# Reading the interface of a CopC minibinder

The target is copper resistance protein CopC from an Anaerolineales bacterium, possibly just one domain of it.

Target sequence: MNKRQLLLIGLFILVLASRPVRPALAHADLVTASPAPGAILTESPAQVSLTFSESVANGTIDLFEADFSRVAGVEPAEAGAAEGLAANLPELPVGIYTVQWAVVSDDGHSVSGSYAFEVRAPAGGGLATWLYWGIGLAVLGALWLQLRRVRQREDRAYGL

Starting binder sequence: DEEIRERLEFFKEHLENNMEQIEYAYYNGDGNYAEIILYMQDIYRAFRALMEKFKDTDAYDELKSLKRYFIRFLRREFGDDDILRRYIRRFE

This is the structural model for those sequences.
């Protein structure tokens, strides 16, 4: 096989390996999500905010607990863009949550999807704070005792 | 009873969405196994939670059947992938 045949085979393989991108004409695809899929948060998120590859309408967002009970108090929110969908969340206790969304794309097709995120208790922050205050109190206590010793020596000197 | 059936319907919808997302990410991603493994782990955790919650109900048998269906899907689509095979075996 000569060099030209190898180049043509290589180009042909490259063309075959370069699969056409998924047709965007058929669906609105989720581009970004906040909280992101798989996100681990140490605070309850105030909002779910989604951005799609095209304008969407009639969107819904539902939230479910780990046992797939529906979370009450999820309310529609202003998305700020035609490609966006948002909902305000209630305070979420520690747990795993599933976001389920559905929209109608510009071409009239219904699209839905879902993903999970986790709300977790802050790790170590409370412990580090208690340790810091404990050390601070110990230092203040030591300074106070030292100052008391100095005052006692001054009082004796004056009493002389 | 109706609450259990409703939760199962939401989970089935989540399972189908995740299966589509896994398949799409595998065939259209640039070797992004982390995303695929994340979706598989999310489903695994959901099965664990639901099967523990409903272990004394008819829903448990349905969840077992759905789990077998999901594992068969993973094996059929990704059983020849050395990286994903290890994670599929953990789920079994």
């Amino acid at each position: 096989m000569n060099k030209r045949q190898l180049l043509l085979i290589g180009l042909f393989i490259l063309v075959l390996a370069s699969r056409p991108v998924r047709p965007a004409l058929a669906h609105a695809d989720l581009v970004t999500a906040s909280p992101a899929p798989g996100a681990i948060l140490t605070e309850s998120p105030a909002q779910v905010s989604l951005t799609f590859s095209e304008s969407v309408a009639n969107g819904t967002i539902d939230l479910f607990e780990a046992d797939f009970s529906r979370v009450a108090g999820v309310e529609p929110a202003e998305a700020g863009a035609a490609e966006g969908l948002a909902a305000n969340l209630p305070e979420l206790p520690v747990g795993i949550y599933t976001v389920q969304w559905a929209v109608v794309s510009d071409d009239g097709h219904s699209v839905s999807g879902s993903y999970a995120f986790e709300v977790r208790a802050p790790a170590g922050g409370g412990l580090a704070t208690w340790l810091y205050w404990g050390i601070g109190l110990a230092v203040l206590g030591a300074l106070w005792l030292q100052l008391r010793r100095v005052r006692q020596r001054e009082d004796r000197a004056y009493g002389l | 009873d109706e609450e259990i059936r409703e939760r199962l319907e939401f989970f089935k919808e989540h399972l189908e969405n995740n299966m589509e997302q896994i398949e799409y990410a595998y065939y259209n991603g640039d070797g992004n196994y982390a995303e695929i493994i994340l979706y598989m782990q999310d489903i695994y955790r959901a099965f664990r939670a639901l099967m523990e919650k409903f272990k004394d109900t008819d829903a448990y048998d349905e969840l077992k059947s759905l789990k077998r269906y999901f594992i068969r899907f993973l094996r059929r689509e990704f059983g020849d992938d050395d990286i994903l095979r290890r994670y599929i075996r953990r789920f079994e």

Nothing here is measured in a lab: every structure and outcome is a computed prediction.

## The two helices around the target's Phe68

In the first trial, does predicted binding go down with the binder substitutions Phe11 to Tyr and His14 to Thr? Both original residues pack against the target's Phe68, and His14 also touches Thr98 and Tyr115 and hydrogen bonds to Ser114.

Yes, it drops sharply, and no reliable complex forms. Threonine may be too short to span the histidine's partners, or tyrosine's hydroxyl may fit poorly. The starting design remains the parent, the best so far.

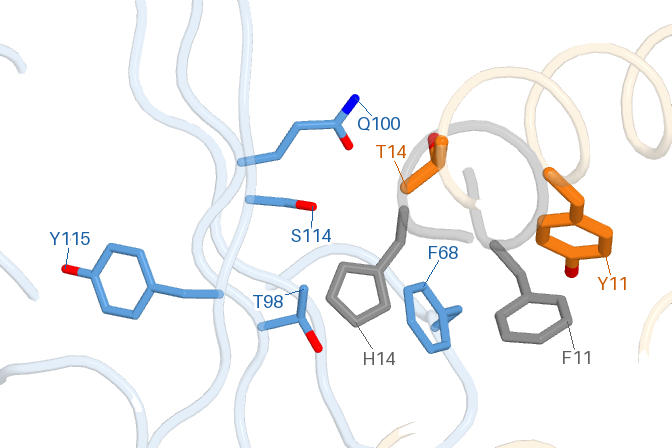
Phe11 to Tyr and His14 to Thr, overlaid on the parent's pose near target Phe68, Thr98 and Ser114, with old side chains gray, new ones orange and target residues blue. Each close-up shows one of several predicted models, with close polar atoms joined by dashes; only those that persist from model to model count as bonds in the text.

Do Glu13 to Asp and Leu50 to Val raise predicted binding? Glu13 hydrogen bonds to the target's Gln100, and Leu50 lies against its Asp67 and Phe68.

They do, and this variant becomes the parent. Asp13 only grazes Gln100 and Val50 keeps just Phe68, but the binder's Phe10 gains contacts with Phe68 and Gln100, while its Asn17 trades a hydrogen bond to Ser114 for one to Ser112. Shorter side chains may let the helices settle differently.

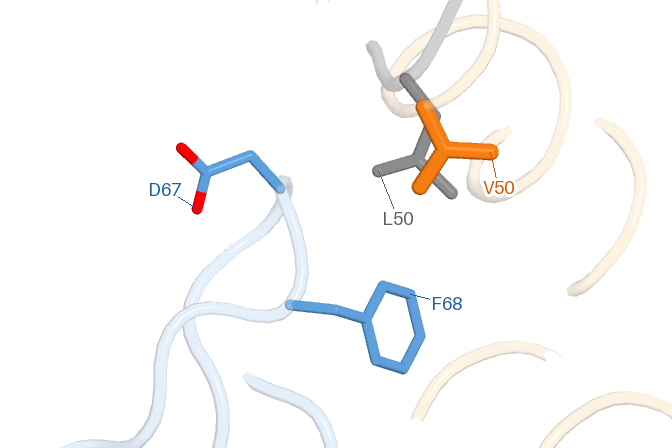
Leu50 to Val beside target Asp67 and Phe68.

Would a variant with Ala49 to Val and Lys53 to Leu outcompete the parent? Ala49 rests on the target's Ala66, and Lys53 brushes its Asp67.

No, it is predicted to lose badly, with no dependable pose. Removing a positive charge near Asp67 is one possible cause, though the pair cannot be separated here.

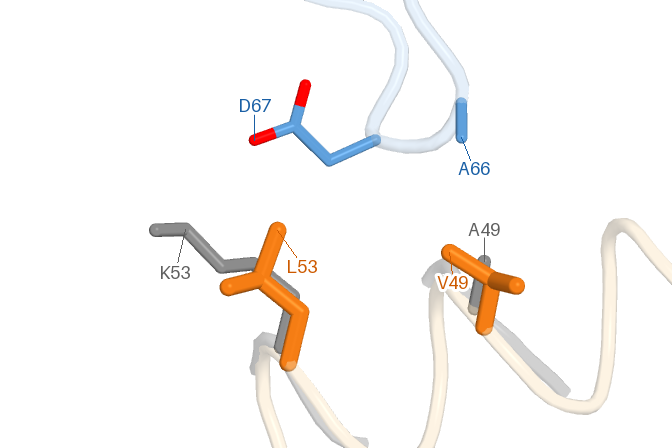
Ala49 to Val and Lys53 to Leu, overlaid on the parent's pose near target Ala66 and Asp67.

Do His14 to Leu and Ala46 to Tyr reduce predicted affinity? Both positions touch the target's Phe68, and His14 also meets Thr98 and hydrogen bonds to Ser114.

Yes, greatly, and the binder finds no convincing placement. Leucine cannot make that hydrogen bond, and tyrosine probably crowds a space that suits alanine.

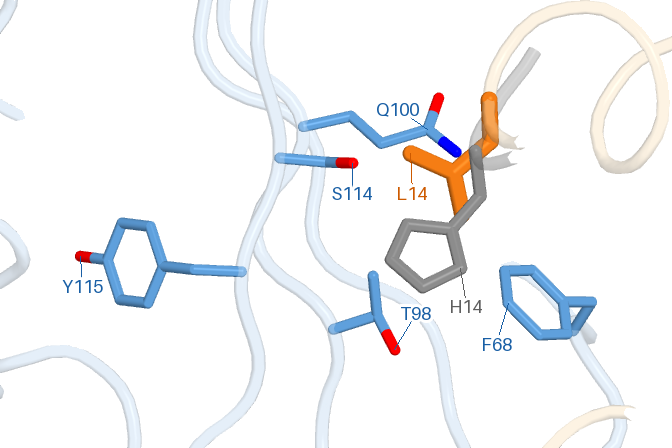
His14 to Leu, overlaid on the parent's pose near target Phe68, Thr98 and Ser114.

## The first helix, from the target's loop to its strands

Does modelled binding go down after Phe11 to Trp and Asp13 to Arg? Phe11 sits against the target's Phe68, while Asp13 hardly reaches its Gln100.

Yes, steeply, and the complex becomes uncertain. Both side chains grow, and position 13 reverses charge, so either could disturb the fit.

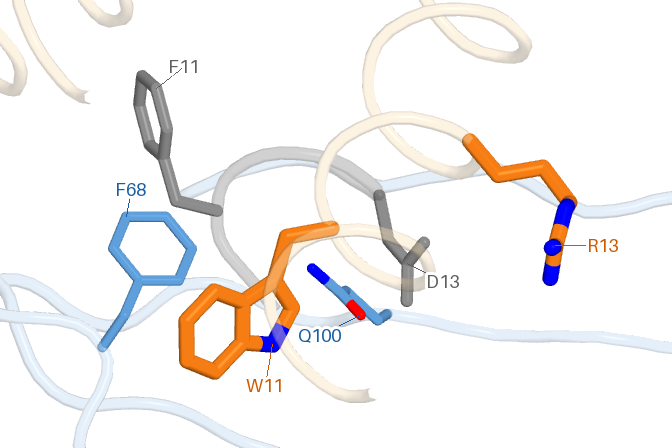
Phe11 to Trp and Asp13 to Arg, overlaid on the parent's pose near target Phe68 and Gln100.

Do Arg7 to Ala and Asp13 to Phe raise predicted binding? Arg7 lies along the target's Asp67, Phe68 and Ser69 and forms a salt bridge with Asp67. Asp13 skims Gln100.

They don't; they lower it greatly, leaving no trustworthy pose. Alanine offers the loop no polar group and little surface, and phenylalanine may be too bulky beside Gln100.

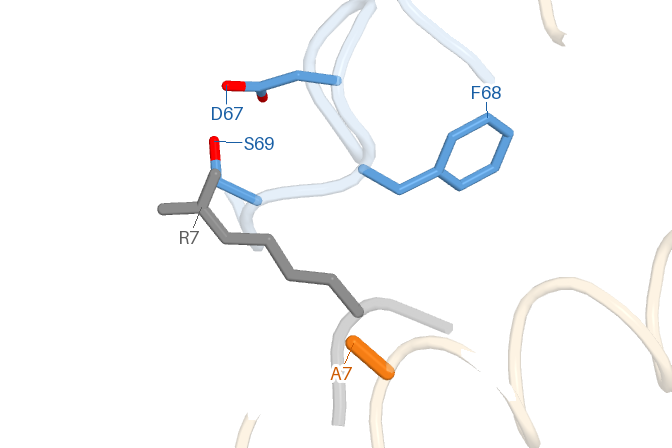
Arg7 to Ala, overlaid on the parent's pose near target Asp67, Phe68 and Ser69.

Would Phe10 to Val with Gln21 to Leu outcompete the parent? Phe10 contacts the target's Phe64, Phe68 and Arg70, and its backbone hydrogen bonds to Gln100. Gln21 touches Gly113 and hydrogen bonds to the Ser114 backbone.

No, it is expected to lose. Val10 retains only the two phenylalanines, Leu21 scarcely meets Ser114, and the binder's Asn17 and Tyr24 each lose a hydrogen bond. Weaker polar anchoring is a plausible cause.

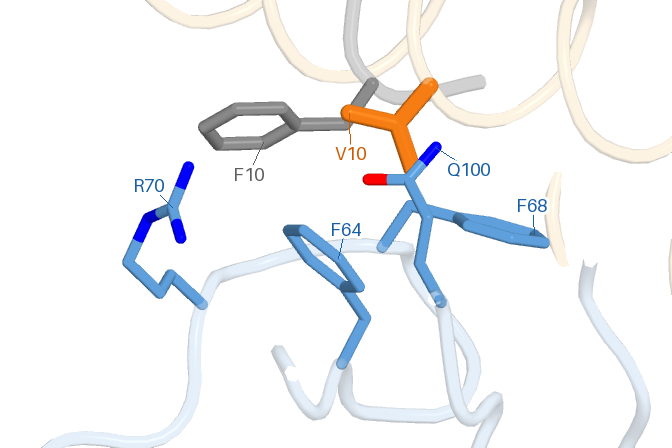
Phe10 to Val among target Phe64, Phe68, Arg70 and Gln100.

Do Phe10 to Asn and Asn17 to Ile reduce predicted affinity? Phe10 has the contacts just described, while Asn17 touches the target's Gly113 and hydrogen bonds to Ser112.

No, they raise it, and both pass into the new parent. Asn10 still meets Phe64 and Phe68 and adds a hydrogen bond to the Phe68 backbone. Ile17 spreads across Gln100, Ser112, Gly113 and Ser114, where glycine's lack of a side chain probably leaves room. Either change could supply the gain.

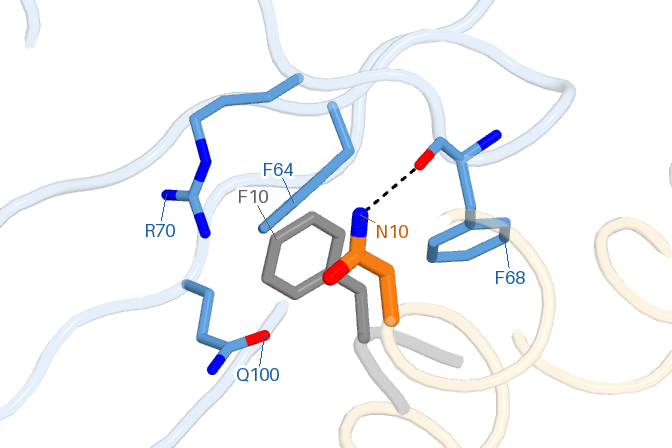
Phe10 to Asn among target Phe64, Phe68, Arg70 and Gln100.

Does computed binding go down with Ile17 to Tyr and Ala49 to Tyr? Ile17 covers that patch around the target's Gly113, and Ala49 meets its Ala66.

Yes, by a wide margin, and no reliable pose emerges. Large rings at these close contacts may hold the helices off the surface.

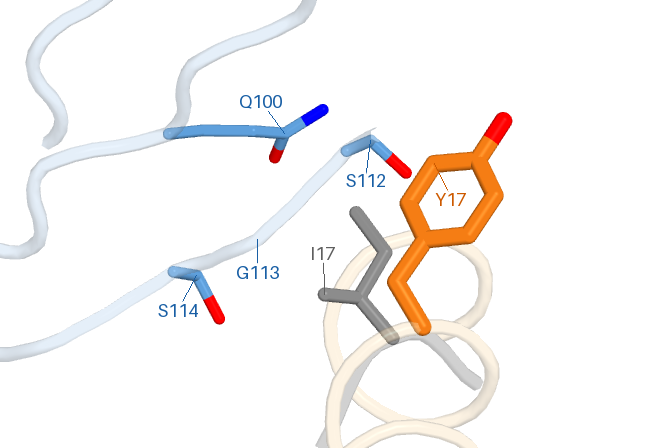
Ile17 to Tyr, overlaid on the parent's pose near target Gln100, Ser112, Gly113 and Ser114.

Do Phe11 to Trp and Asp30 to Glu raise predicted binding? Phe11 packs against the target's Phe68, while Asp30, in a binder loop, has no lasting contact.

They don't; binding falls heavily and the pose is uncertain. Trp11 has now accompanied two large losses, this time with a mild partner, which suggests that it is too big.

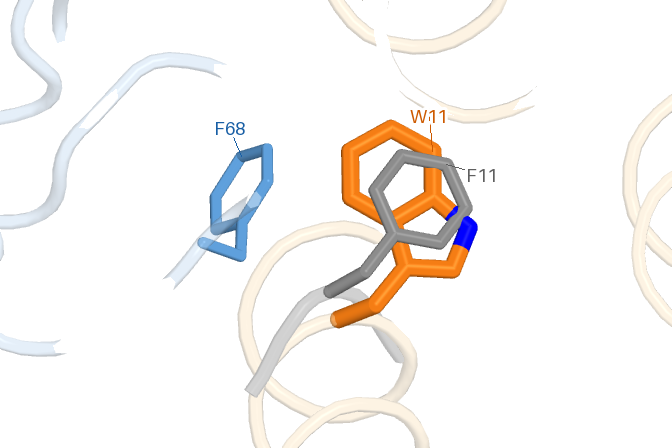
Phe11 to Trp, overlaid on the parent's pose beside target Phe68.

## The second helix and the rim

Would Arg7 to Asn with Leu38 to Gln outcompete the parent? Arg7 makes its salt bridge to the target's Asp67, and Leu38 touches Pro37.

Probably not; they are predicted to be evenly matched, so the parent stays. Asn7 hydrogen bonds to the Asp67 backbone and still meets Phe68 and Ser69, perhaps making up for the salt bridge. Gln38 loses contact at little apparent cost.

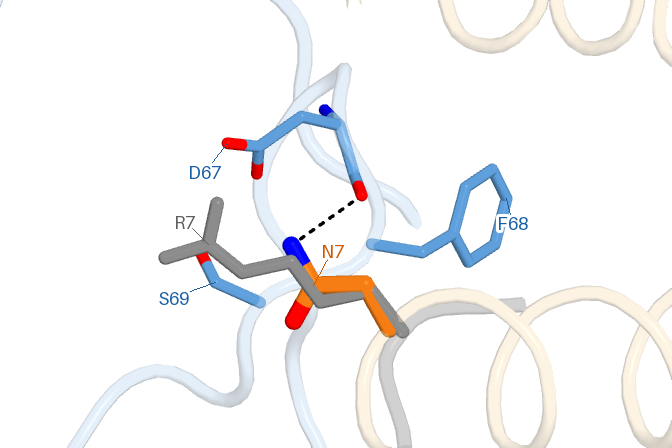
Arg7 to Asn beside target Asp67, Phe68 and Ser69.

Do Gln21 to Ile and Ala49 to Arg reduce modelled affinity? Gln21 touches the target's Gly113 and hydrogen bonds to the Ser114 backbone, while Ala49 sits on Ala66.

Yes, severely, and the binder shifts. Ile21 only grazes Ser114, and Arg49 reaches the target's Ile96. The binder's Arg45 loses Ile96, and its Asp42 loses a hydrogen bond to the Ala116 backbone. Both arginine's length and the missing glutamine amide may contribute.

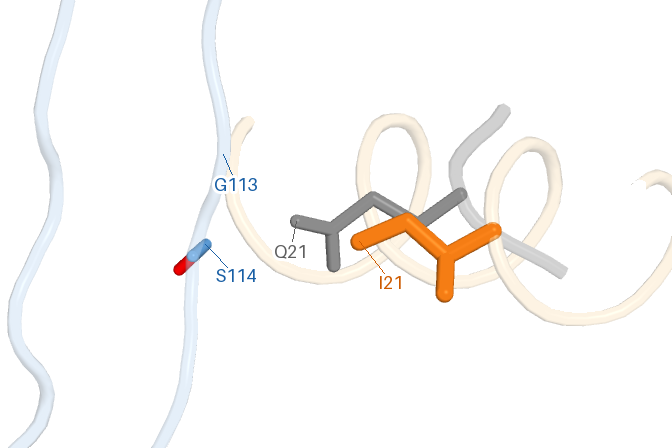
Gln21 to Ile beside target Gly113 and Ser114.

Does predicted binding go down after Ala49 to Val and Val50 to Leu? Ala49 contacts the target's Ala66, and Val50 now touches both Asp67 and Phe68.

No, it goes up, giving a new parent. The partners are unchanged, so the contacts alone do not explain the gain, though slightly larger hydrophobic groups may fill the space better. Val49's presence here points to Leu53 as the likelier problem in the third trial. Leucine's return also leaves the earlier value of Val50 in doubt.

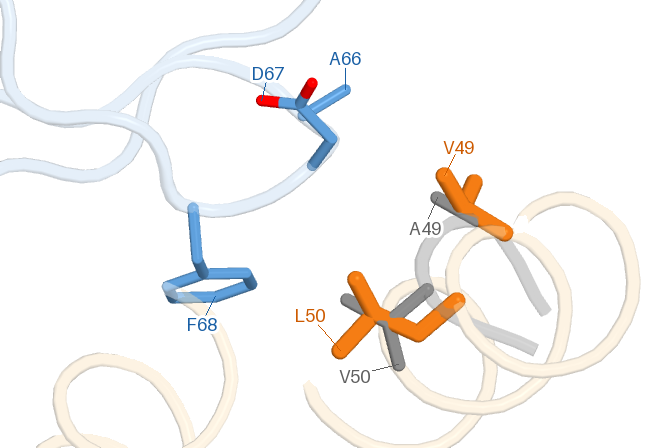
Ala49 to Val and Val50 to Leu against target Ala66, Asp67 and Phe68.

Do Arg7 to Asn and Glu35 to Ala raise computed binding? Arg7 pairs with the target's Asp67, and Glu35 has no stable partner on the target.

They don't; binding is about flat and the parent is kept. Asn7 again bonds to the Asp67 backbone, apparently an adequate substitute, and Ala35 makes no steady contact.

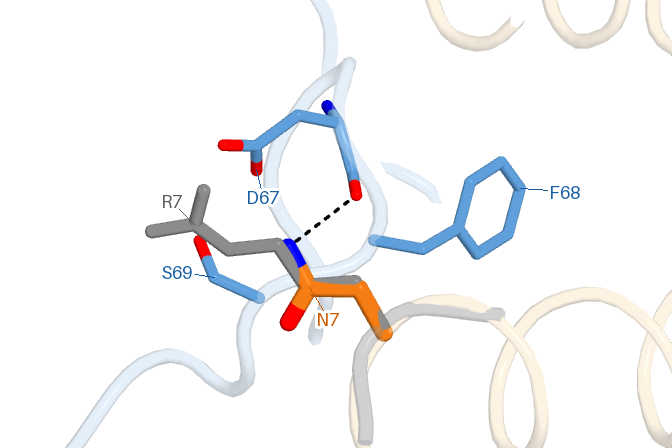
Arg7 to Asn near target Asp67, Phe68 and Ser69.

Would Arg7 to Asn with Tyr24 to Asp outcompete the parent? Arg7 holds the same loop, while Tyr24 rests on the target's His27 and Asp29 and hydrogen bonds to the latter.

Probably not; the prediction is roughly a tie, and the parent stands. Asn7 behaves as before, Asp24 loses contact, and the binder's Asp42 lets go of Ala116. These rim contacts seem dispensable.

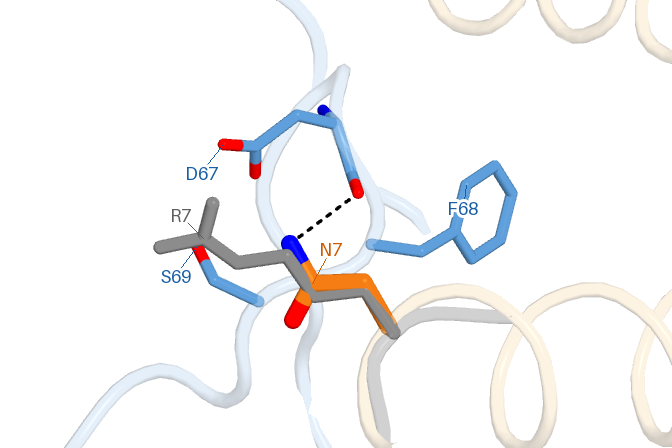
Arg7 to Asn near target Asp67, Phe68 and Ser69, with the parent overlaid on the variant's pose.

## Polar contacts beside the core

Do Asp13 to Asn and Gly31 to Pro reduce predicted affinity? Asp13 lightly touches the target's Gln100, and Gly31, in a binder loop, makes no steady contact.

No, they leave it about as it is, and neither is kept. Asn13 hydrogen bonds to Gln100, but the binder's Ile17 loses that partner, so small gains and losses may cancel. Pro31 adds no lasting contact.

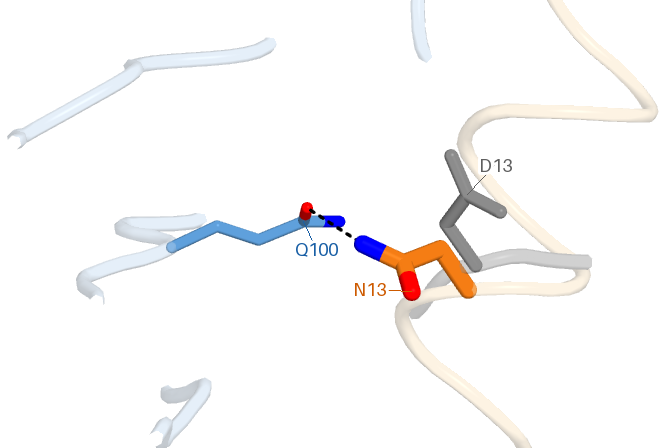
Asp13 to Asn beside target Gln100.

Does expected binding go down with Asn10 to Leu and Arg45 to Ile? Asn10 touches the target's Phe64 and Phe68 and bonds to the Phe68 backbone. Arg45 lies against Ile96.

Yes, substantially. Leu10 keeps only Phe64, Ile45 hardly reaches Ile96, and the binder's Leu50 loses Phe68. A looser hold on Phe68 may be the cause, although the shorter side chain at 45 could share the blame.

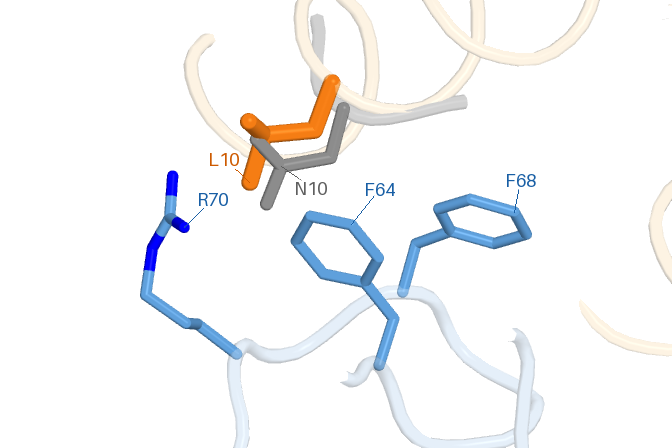
Asn10 to Leu near target Phe64, Phe68 and Arg70.

Do Leu50 to Glu and Lys53 to Arg raise predicted binding? Leu50 packs against the target's Asp67 and Phe68, and Lys53 now forms a salt bridge with Asp67.

They don't; they lower it greatly, with no credible pose. Arginine preserves the charge at 53, so the likelier cause is glutamate, a negative charge beside an aspartate and a hydrophobic ring.

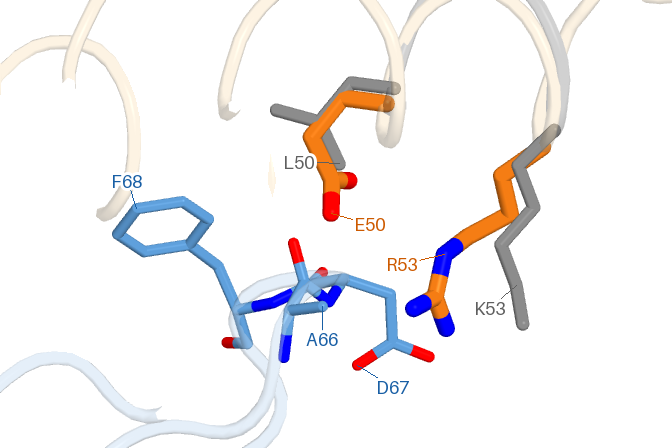
Leu50 to Glu and Lys53 to Arg, overlaid on the parent's pose near target Ala66, Asp67 and Phe68.

## What this target wants from a binder

The best design carries Phe10 to Asn, Glu13 to Asp, Asn17 to Ile and Ala49 to Val. It is predicted to be far better than the start, with a confidently modelled interface.

Final binder sequence: DEEIRERLENFKDHLEINMEQIEYAYYNGDGNYAEIILYMQDIYRAFRVLMEKFKDTDAYDELKSLKRYFIRFLRREFGDDDILRRYIRRFE

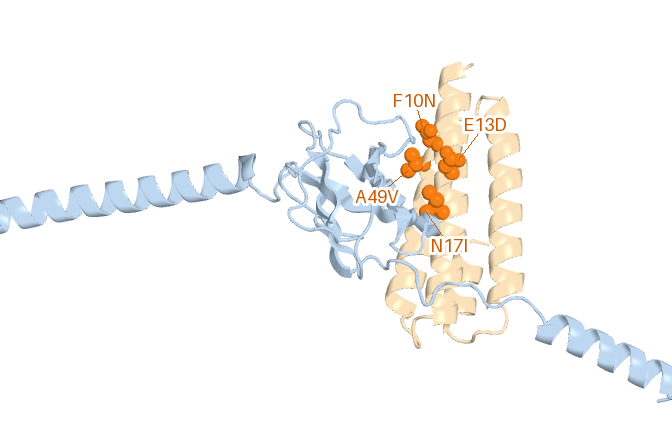
The whole final complex, with the target pale blue, the binder pale orange and side chains that differ from the start as orange spheres.

Because substitutions come in pairs, preferences at single positions are inferences. The predictions favor enclosing the target's Phe68 with the binder's Phe11, His14, small Ala46 and hydrophobic Leu50, with compact Val49 on the neighboring Ala66. Asn10 adds a hydrogen bond to that loop's backbone. The target's Asp67 suits Lys53 and either arginine or asparagine at binder position 7.

Along the target's strands, the predictions favor Ile17 over Gly113, hydrogen bonds from His14 and Gln21 to Ser114, and Arg45 against Ile96. Binder position 13 accepts aspartate or asparagine, and positions 24, 31, 35 and 38 appear forgiving.

The predictions argue against added bulk at binder positions 11, 13, 17 and 46, anything as large as tyrosine or arginine at 49, and a negative charge at 50. They also disfavor trading the polar side chains at 7, 10, 14, 21, 45 and 53 for aliphatic ones.